Interviewer: The target is the F5/8 type C domain-containing protein from Allomyces macrogynus.

Target sequence: MTSLLGDNCTDIRVTSVLYNNIAESGPQNMTDGDPSTAWFSADERPHVIKIHFRRPVHVHAVTMAFVENRGALSCTVAVPSVPTWTMRPKHALTEPQTFVAPDNVKAVALNLLSIMIPRGSGTVLGQVAISHLDVVGVEAQPVPHPAE

Starting minibinder: SMTKKERLAEVLKKYLEKKGIKIDEEPDVWEFGDEYIADYKYKGKIYFILEEELEEIEKELEQ

This is the structural model for those sequences.
Amino acid sequence: MTSLLGDNCTDIRVTSVLYNNIAESGPQNMTDGDPSTAWFSADERPHVIKIHFRRPVHVHAVTMAFVENRGALSCTVAVPSVPTWTMRPKHALTEPQTFVAPDNVKAVALNLLSIMIPRGSGTVLGQVAISHLDVVGVEAQPVPHPAE
Amino acid sequence: SMTKKERLAEVLKKYLEKKGIKIDEEPDVWEFGDEYIADYKYKGKIYFILEEELEEIEKELEQ
């Protein structure tokens, strides 16, 4: 099992960025390996993280870390063909938190993973900020070894 | 017949055209549980629109 947010991850999009300042507060800050940087959202609408994979994957776990006072009580993960998966983070904890996927989620090969923080689910100020995000799992089909 | 996904995509395209917004790429509409969410990219920025907002826009376009 390994991080799925490497070369197979083609895009990460978020609902909003504080002051539209992508360089300072954009989604790239969730995956840059620097805990002092974060994605900061801009408003109280439901917050969505949309992740695209070029090749299908099986998701085994999600890890996230919040900025102090910018956490969430609930995150809902959409996976095709199965009920949504709910993660219940400790919103005040700034250390990384890992959520193991249910078996029915692990069984799905997917190219799109979506995570929503629903309205009212727990930002203290209506904003969220995530300093670290990772998705761990496997690619659905191993690439065959070349004969040489 | 047009699927709900296709209808909502058309609603979004009509709205953006009416507002004079020339998007950077084709918009996307995808399922989140039992609802749809859309996004588009304009001048390098990403904009999300929820299904209920698209339905409100659809009503405005019909006026």
């Amino acid at each position: 099992m390994t991080s799925l947010l490497g070369d197979n991850c083609t895009d990460i999009r978020v609902t909003s960025v504080l002051y539209n300042n992508i360089a300072e507060s954009g989604p790239q800050n969730m995956t840059d390996g620097d805990p002092s940087t974060a994605w900061f959202s801009a408003d109280e609408r439901p917050h969505v993280i949309k992740i695209h994979f070029r090749r299908p994957v099986h998701v085994h776990a999600v890890t996230m870390a919040f900025v102090e006072n910018r956490g969430a009580l609930s995150c809902t993960v959409a996976v095709p063909s199965v009920p949504t998966w709910t993660m219940r983070p400790k919103h005040a904890l700034t250390e990384p938190q890992t959520f193991v996927a249910p078996d029915n989620v692990k069984a799905v090969a997917l190219n799109l993973l979506s995570i929503m923080i629903p309205r009212g689910s727990g930002t203290v100020l209506g904003q969220v900020a995530i300093s670290h995000l990772d998705v761990v799992g496997v690619e659905a089909q191993p690439v065959p070894h070349p004969a040489e | 017949s047009m699927t709900k996904k296709e209808r909502l995509a058309e609603v979004l395209k009509k709205y953006l055209e009416k507002k004079g917004i020339k998007i950077d790429e084709e918009p996307d509409v995808w399922e989140f549980g039992d609802e749809y969410i859309a996004d588009y990219k304009y001048k390098g920025k990403i904009y999300f629109i929820l299904e209920e907002e698209l339905e409100e826009i659809e009503k405005e376009l019909e006026q």

Designer: All structures and binding effects here are computed, not measured, and may be mistaken.

Interviewer: The first mutant has phenylalanine in place of Leu50, which sits on the binder's third strand against the target's Pro46. What happens?

Designer: Predicted affinity increases. The ring keeps Pro46 and also reaches the target's Val48, probably covering more nonpolar surface. This becomes the reference.

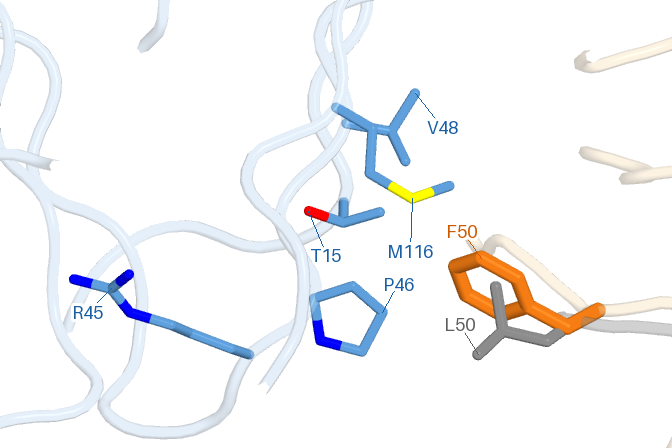
Phenylalanine (orange) in place of Leu50 (gray), with target residues in blue, including Pro46 and Val48. These views use one predicted model apiece and draw its polar contacts as dashes; the text counts only contacts that most of the models share.

Interviewer: What about isoleucine in place of that Phe50, which spans Pro46 and Val48?

Designer: That is expected to reduce affinity sharply. Ile50 makes no lasting contact with the target. It is hydrophobic too, but shorter and branched near the backbone, so it likely lacks the reach.

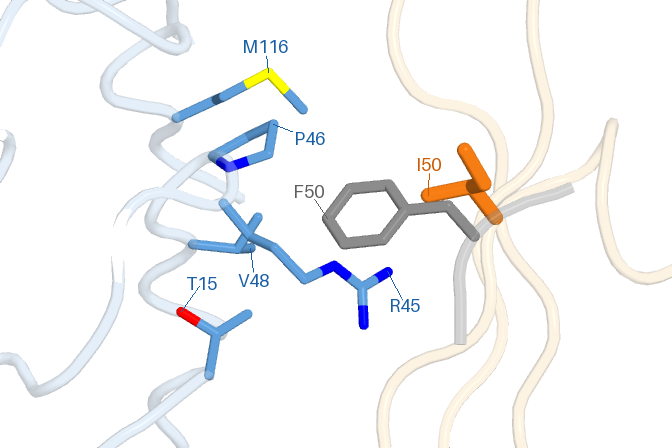
Isoleucine in place of Phe50, near the target's Pro46 and Val48.

Interviewer: Now methionine in place of Glu35 on the second strand, and asparagine in place of Lys45 on the third. The old residues only graze the target's Met116 and Asn20, respectively.

Designer: This is a better predicted binder, and the new reference keeps both mutations. Met35 settles against Met116, while Asn45 just brushes the target's Ile22. A nonpolar chain plausibly suits Met116 better than a charge does, though the pairing leaves the credit uncertain.

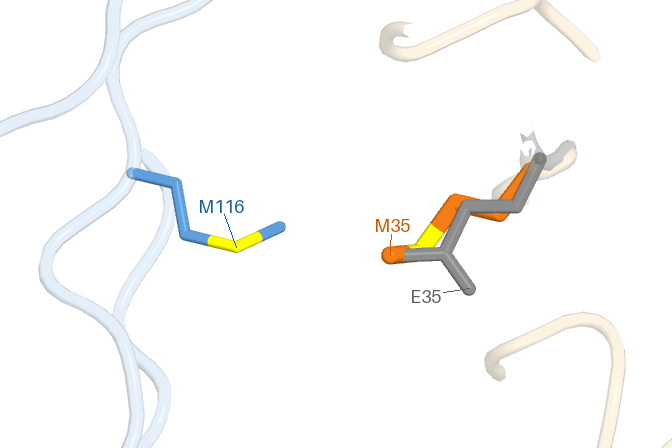
Methionine in place of Glu35, beside the target's Met116.

Interviewer: Suppose we put valine in place of Gly33, a loop residue skimming the target's Ala78 and Thr84, and leucine in place of Phe50, which covers Pro46 and Val48.

Designer: The mutant is expected to be a much weaker binder, with no reliable placement on the target. Leucine gives up the ring's reach, yet the starting design docks with it. Valine may therefore add trouble by crowding or straining the loop.

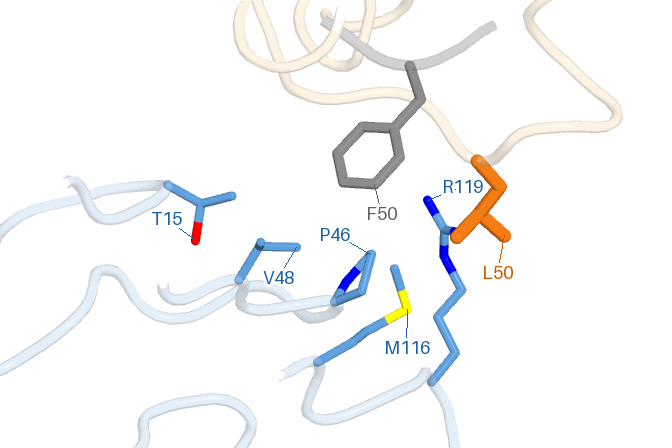
Leucine in place of Phe50 near the target's Pro46 and Val48, with the mutant overlaid on the earlier design's pose.

Interviewer: The binder's Phe32, on the first strand, lies against the target's Thr76, Ala78, Ser114, Ile115 and Met116. How about leucine in place of Phe32, with tyrosine in place of Phe50 at the Pro46 and Val48 patch?

Designer: Predicted affinity decreases steeply, and no convincing complex emerges. Leucine could leave a gap, and tyrosine's hydroxyl could sit badly on a nonpolar patch. This mutant can't separate the two.

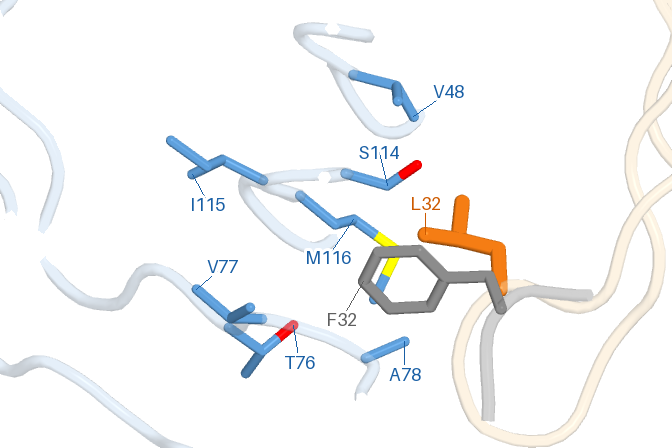
Leucine in place of Phe32, among the target's Thr76, Ala78, Ser114, Ile115 and Met116.

Interviewer: And leucine in place of Phe32 alone, at that same site?

Designer: It is still a far poorer predicted binder. Of the ring's partners, Leu32 retains only Met116. The site seems to need a broad, flat side chain that bridges the neighboring target strands.

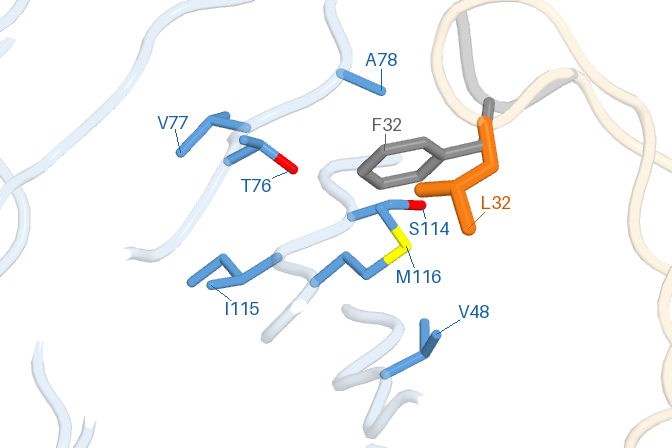
Leucine in place of Phe32, near the target's Thr76, Ala78 and Met116.

Interviewer: Take glutamine in place of Glu25, methionine in place of Trp30 and methionine in place of Phe50. Glu25, in a loop, forms a salt bridge with the target's Arg13. Trp30, on the first strand, rests against the target's Lys50 and Leu112 and hydrogen-bonds to its Ser114. Phe50 covers Pro46 and Val48.

Designer: Together they are predicted to diminish binding greatly. Gln25 loses Arg13, Met30 touches the target's Val48 and Ser114 without the hydrogen bond, and Met50 holds only Pro46. The binder's Ile37 picks up Val48, but its Asp39 and Phe48 both let go of Arg13. Removing a charge and two rings probably shifts the whole interface.

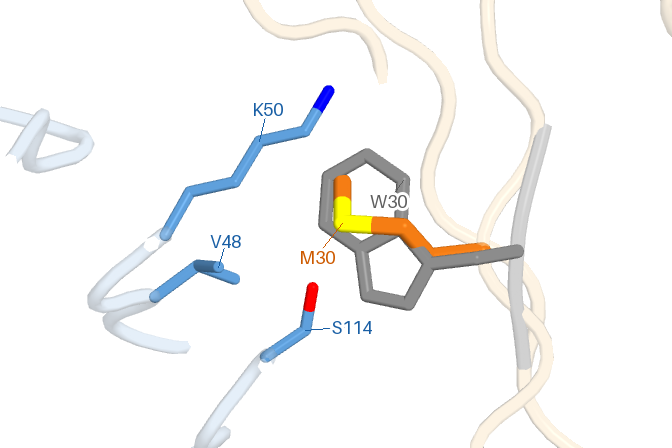
Methionine in place of Trp30 near the target's Val48, Lys50 and Ser114, with the old binder overlaid on the new pose.

Interviewer: On the second strand, Met35 touches the target's Met116, and Asp39 forms salt bridges with its Arg13 and Lys50. What about phenylalanine in place of Met35 and glutamate in place of Asp39?

Designer: Expect a far weaker binder, whose position on the target is uncertain. Glutamate keeps the charge but may overshoot its partners, and a rigid ring may not fit where methionine bends. Either could be responsible.

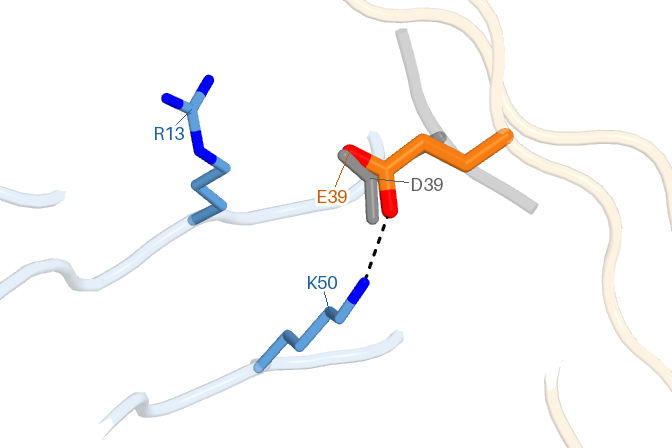
Glutamate in place of Asp39, by the target's Arg13 and Lys50.

Interviewer: Next come alanine in place of Ile23 in a loop, phenylalanine in place of Tyr40 on the second strand, and aspartate in place of Glu52 in the second helix. None has a steady contact with the target.

Designer: The combination is expected to enhance affinity, and all three carry forward into the reference. The new residues stay off the target too, so contacts don't explain the gain. An effect on the binder's own fold is possible.

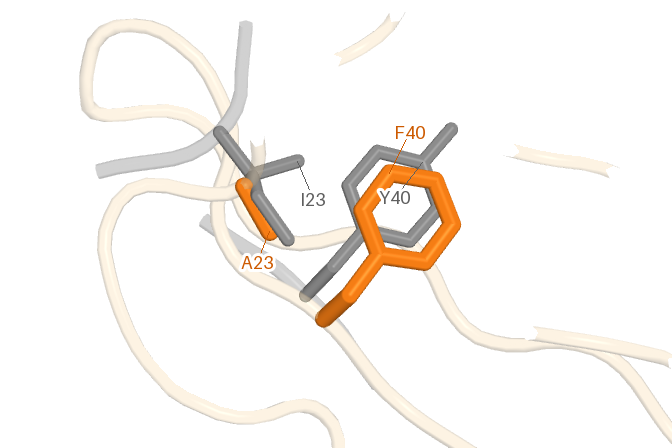
Alanine in place of Ile23 and phenylalanine in place of Tyr40, with no target residue close enough to show.

Interviewer: What of asparagine in place of Asp39, the partner of Arg13 and Lys50, plus tyrosine in place of Lys41, a strand neighbor that grazes Arg13?

Designer: Predicted affinity decreases a great deal, and the binder finds no dependable pose. Asparagine has aspartate's shape without its charge, so it cannot form those salt bridges. That is a plausible cause, although tyrosine's bulk may contribute.

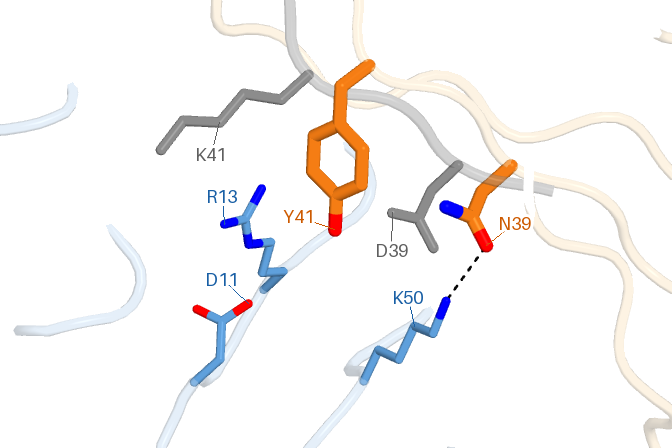
Asparagine in place of Asp39 and tyrosine in place of Lys41, near the target's Asp11, Arg13 and Lys50.

Interviewer: Consider serine in place of Glu25, arginine in place of Trp30 and glutamine in place of Glu53. Glu25 pairs with Arg13, Trp30 meets the target's Lys50, Leu112 and Ser114, and Glu53, in the second helix, has no stable partner on the target.

Designer: These are predicted to diminish binding severely, leaving no trustworthy docked structure. Serine gives up a salt bridge, and arginine would bring a positive charge beside the target's Lys50. Both look unfavorable, but neither is isolated.

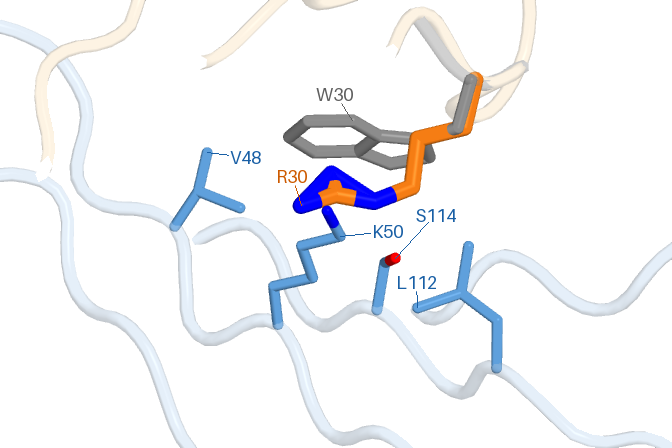
Arginine in place of Trp30 near the target's Lys50, Leu112 and Ser114, with the mutant overlaid on the earlier design's pose.

Interviewer: The binder's Phe48, on the third strand, nestles against the target's Arg13, Val14, Thr15 and Val48. How does leucine in place of Phe48 fare?

Designer: This single mutation is expected to reduce affinity drastically, and the binding mode becomes unclear. Leucine probably cannot fill the site or offer arginine the flat face that a ring does.

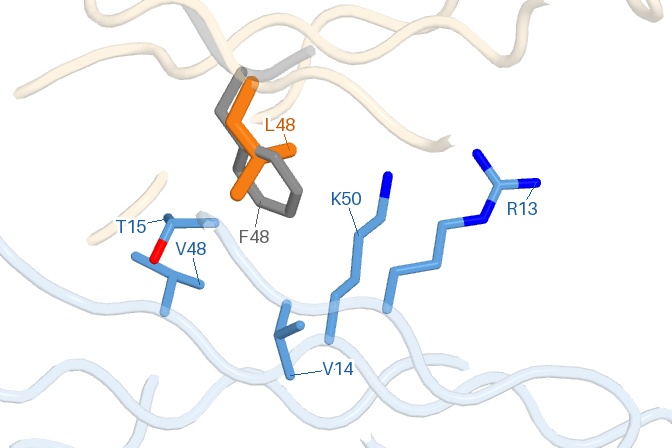
Leucine in place of Phe48, by the target's Arg13, Val14, Thr15 and Val48.

Interviewer: And aspartate in place of Glu25, the loop's link to Arg13?

Designer: Predicted affinity is about the same, so the reference stays. Asp25 keeps the salt bridge, suggesting that the loop can accommodate a shorter acid. Elsewhere, Phe50 loses a contact with the target's Met116 that it has in the current reference.

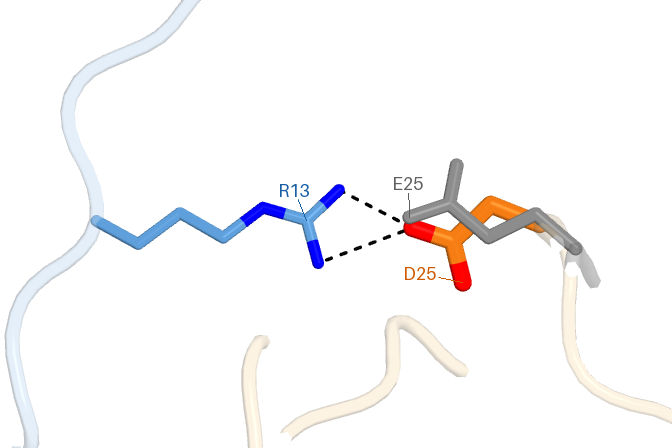
Aspartate in place of Glu25, beside the target's Arg13.

Interviewer: So the reference's Phe50 now touches the target's Thr15, Pro46, Val48 and Met116, while Glu53 has no steady contact. What about alanine in place of Phe50 and phenylalanine in place of Glu53?

Designer: That makes a much poorer predicted binder, with no well-defined complex. Alanine would leave the patch bare, and a ring on the helix apparently doesn't compensate. It might even do harm of its own.

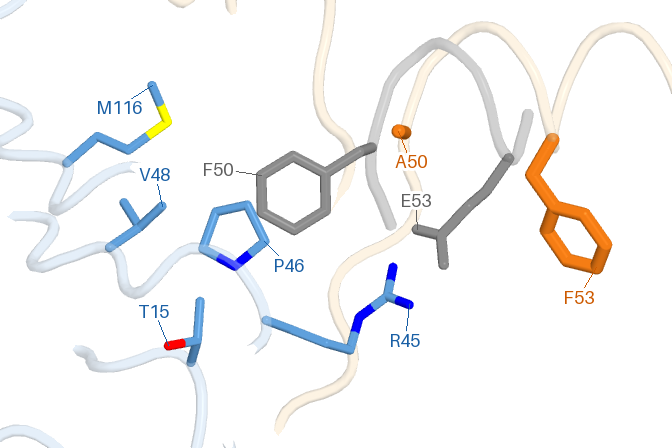
Alanine in place of Phe50 and phenylalanine in place of Glu53, near the target's Thr15, Arg45, Pro46, Val48 and Met116.

Interviewer: Try tyrosine in place of Phe32, in the site running from Thr76 to Met116, and leucine in place of Met35, which also touches Met116.

Designer: The mutant is expected to be a weaker binder. Tyr32 keeps most of the ring's contacts and hydrogen-bonds to the target's Thr76 side chain and the backbone of Thr76, Val77 and Ala78. However, Leu35 loses Met116, as does Phe50. The new bonds may not repay the lost packing and the cost of stripping water from a hydroxyl, though tyrosine's own effect is unknown.

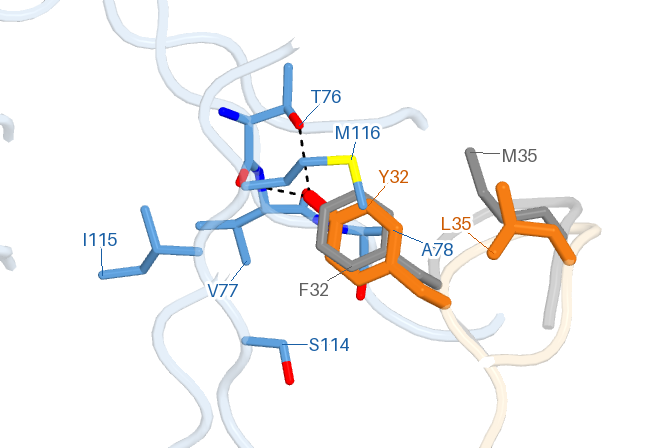
Tyrosine in place of Phe32 and leucine in place of Met35, near the target's Thr76, Val77, Ala78 and Met116.

Interviewer: Here we have leucine in place of Asp28, glutamate in place of Asp39 and tyrosine in place of Phe48. Asp28, on the first strand, pairs with the target's Lys50, Asp39 with both Lys50 and Arg13, and Phe48 lies against its Arg13, Val14, Thr15 and Val48.

Designer: Predicted affinity decreases heavily, and no pose is credible. Leucine removes a charge, glutamate moves another, and tyrosine adds a hydroxyl at a close contact. Any of these could matter.

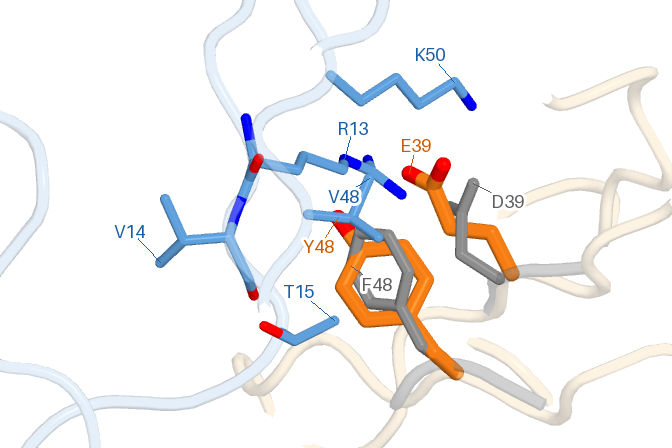
Tyrosine in place of Phe48 and glutamate in place of Asp39 near the target's Arg13, Val48 and Lys50, with the mutant overlaid on the earlier design's pose.

Interviewer: What does tyrosine in place of Phe48 do alone, against those same target residues?

Designer: It is predicted to diminish binding sharply, again without a reliable pose. Given the leucine result, this site appears to want a ring while having no room or partner for a hydroxyl.

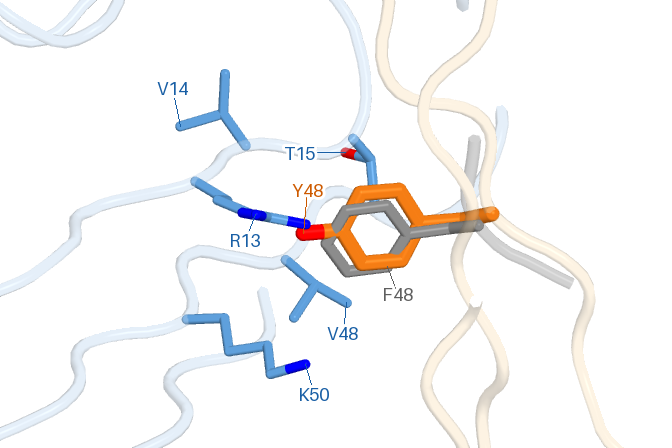
Tyrosine in place of Phe48, by the target's Arg13, Val14, Thr15 and Val48.

Interviewer: How about proline in place of Glu31, a first-strand residue brushing the target's Ala78, and phenylalanine in place of Tyr36, which sits on the second strand without steady target contact?

Designer: Predicted affinity is essentially unchanged, and the reference stands. Neither new residue engages the target, and Phe50 slips off Met116. Proline often disrupts strands, but this position seems to tolerate it.

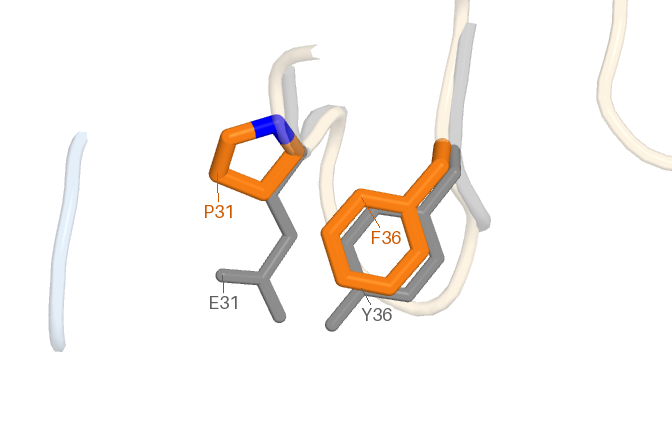
Proline in place of Glu31 and phenylalanine in place of Tyr36, with no target residue near enough to show.

Interviewer: Which design is best overall?

Designer: The one carrying Ala23, Met35, Phe40, Asn45, Phe50 and Asp52. It is a far better predicted binder than the start, with a confidently modelled interface.

Its sequence is: SMTKKERLAEVLKKYLEKKGIKADEEPDVWEFGDMYIADFKYKGNIYFIFEDELEEIEKELEQ

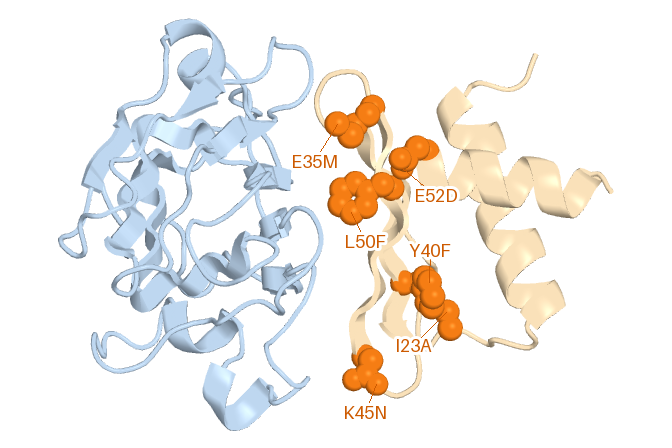
The final complex, with the target in pale blue, the binder in pale orange and the side chains that differ from the start as orange spheres.

Interviewer: What does this target want from a binder?

Designer: The predictions favor aromatic rings presented on strands, supported by acids. The clearest preferences are for phenylalanine: at binder position 32 against the target's Thr76, Ala78 and Ser114 to Met116, at 48 against its Arg13 to Thr15 and Val48, and at 50 over its Pro46 and Val48. The binder's Trp30 covers Leu112 and hydrogen-bonds to Ser114, Met35 meets Met116, and Ile46 lies against Arg13.

The binder's Glu25, Asp28 and Asp39 pair with the target's Arg13 and Lys50, with aspartate serving about equally well at 25. Removing these charges, lengthening Asp39 or replacing Trp30 looks risky, though that evidence comes only from combined mutations. Above all, the predictions argue against aliphatic substitutes for those phenylalanines, and against a hydroxyl on the ring at 48.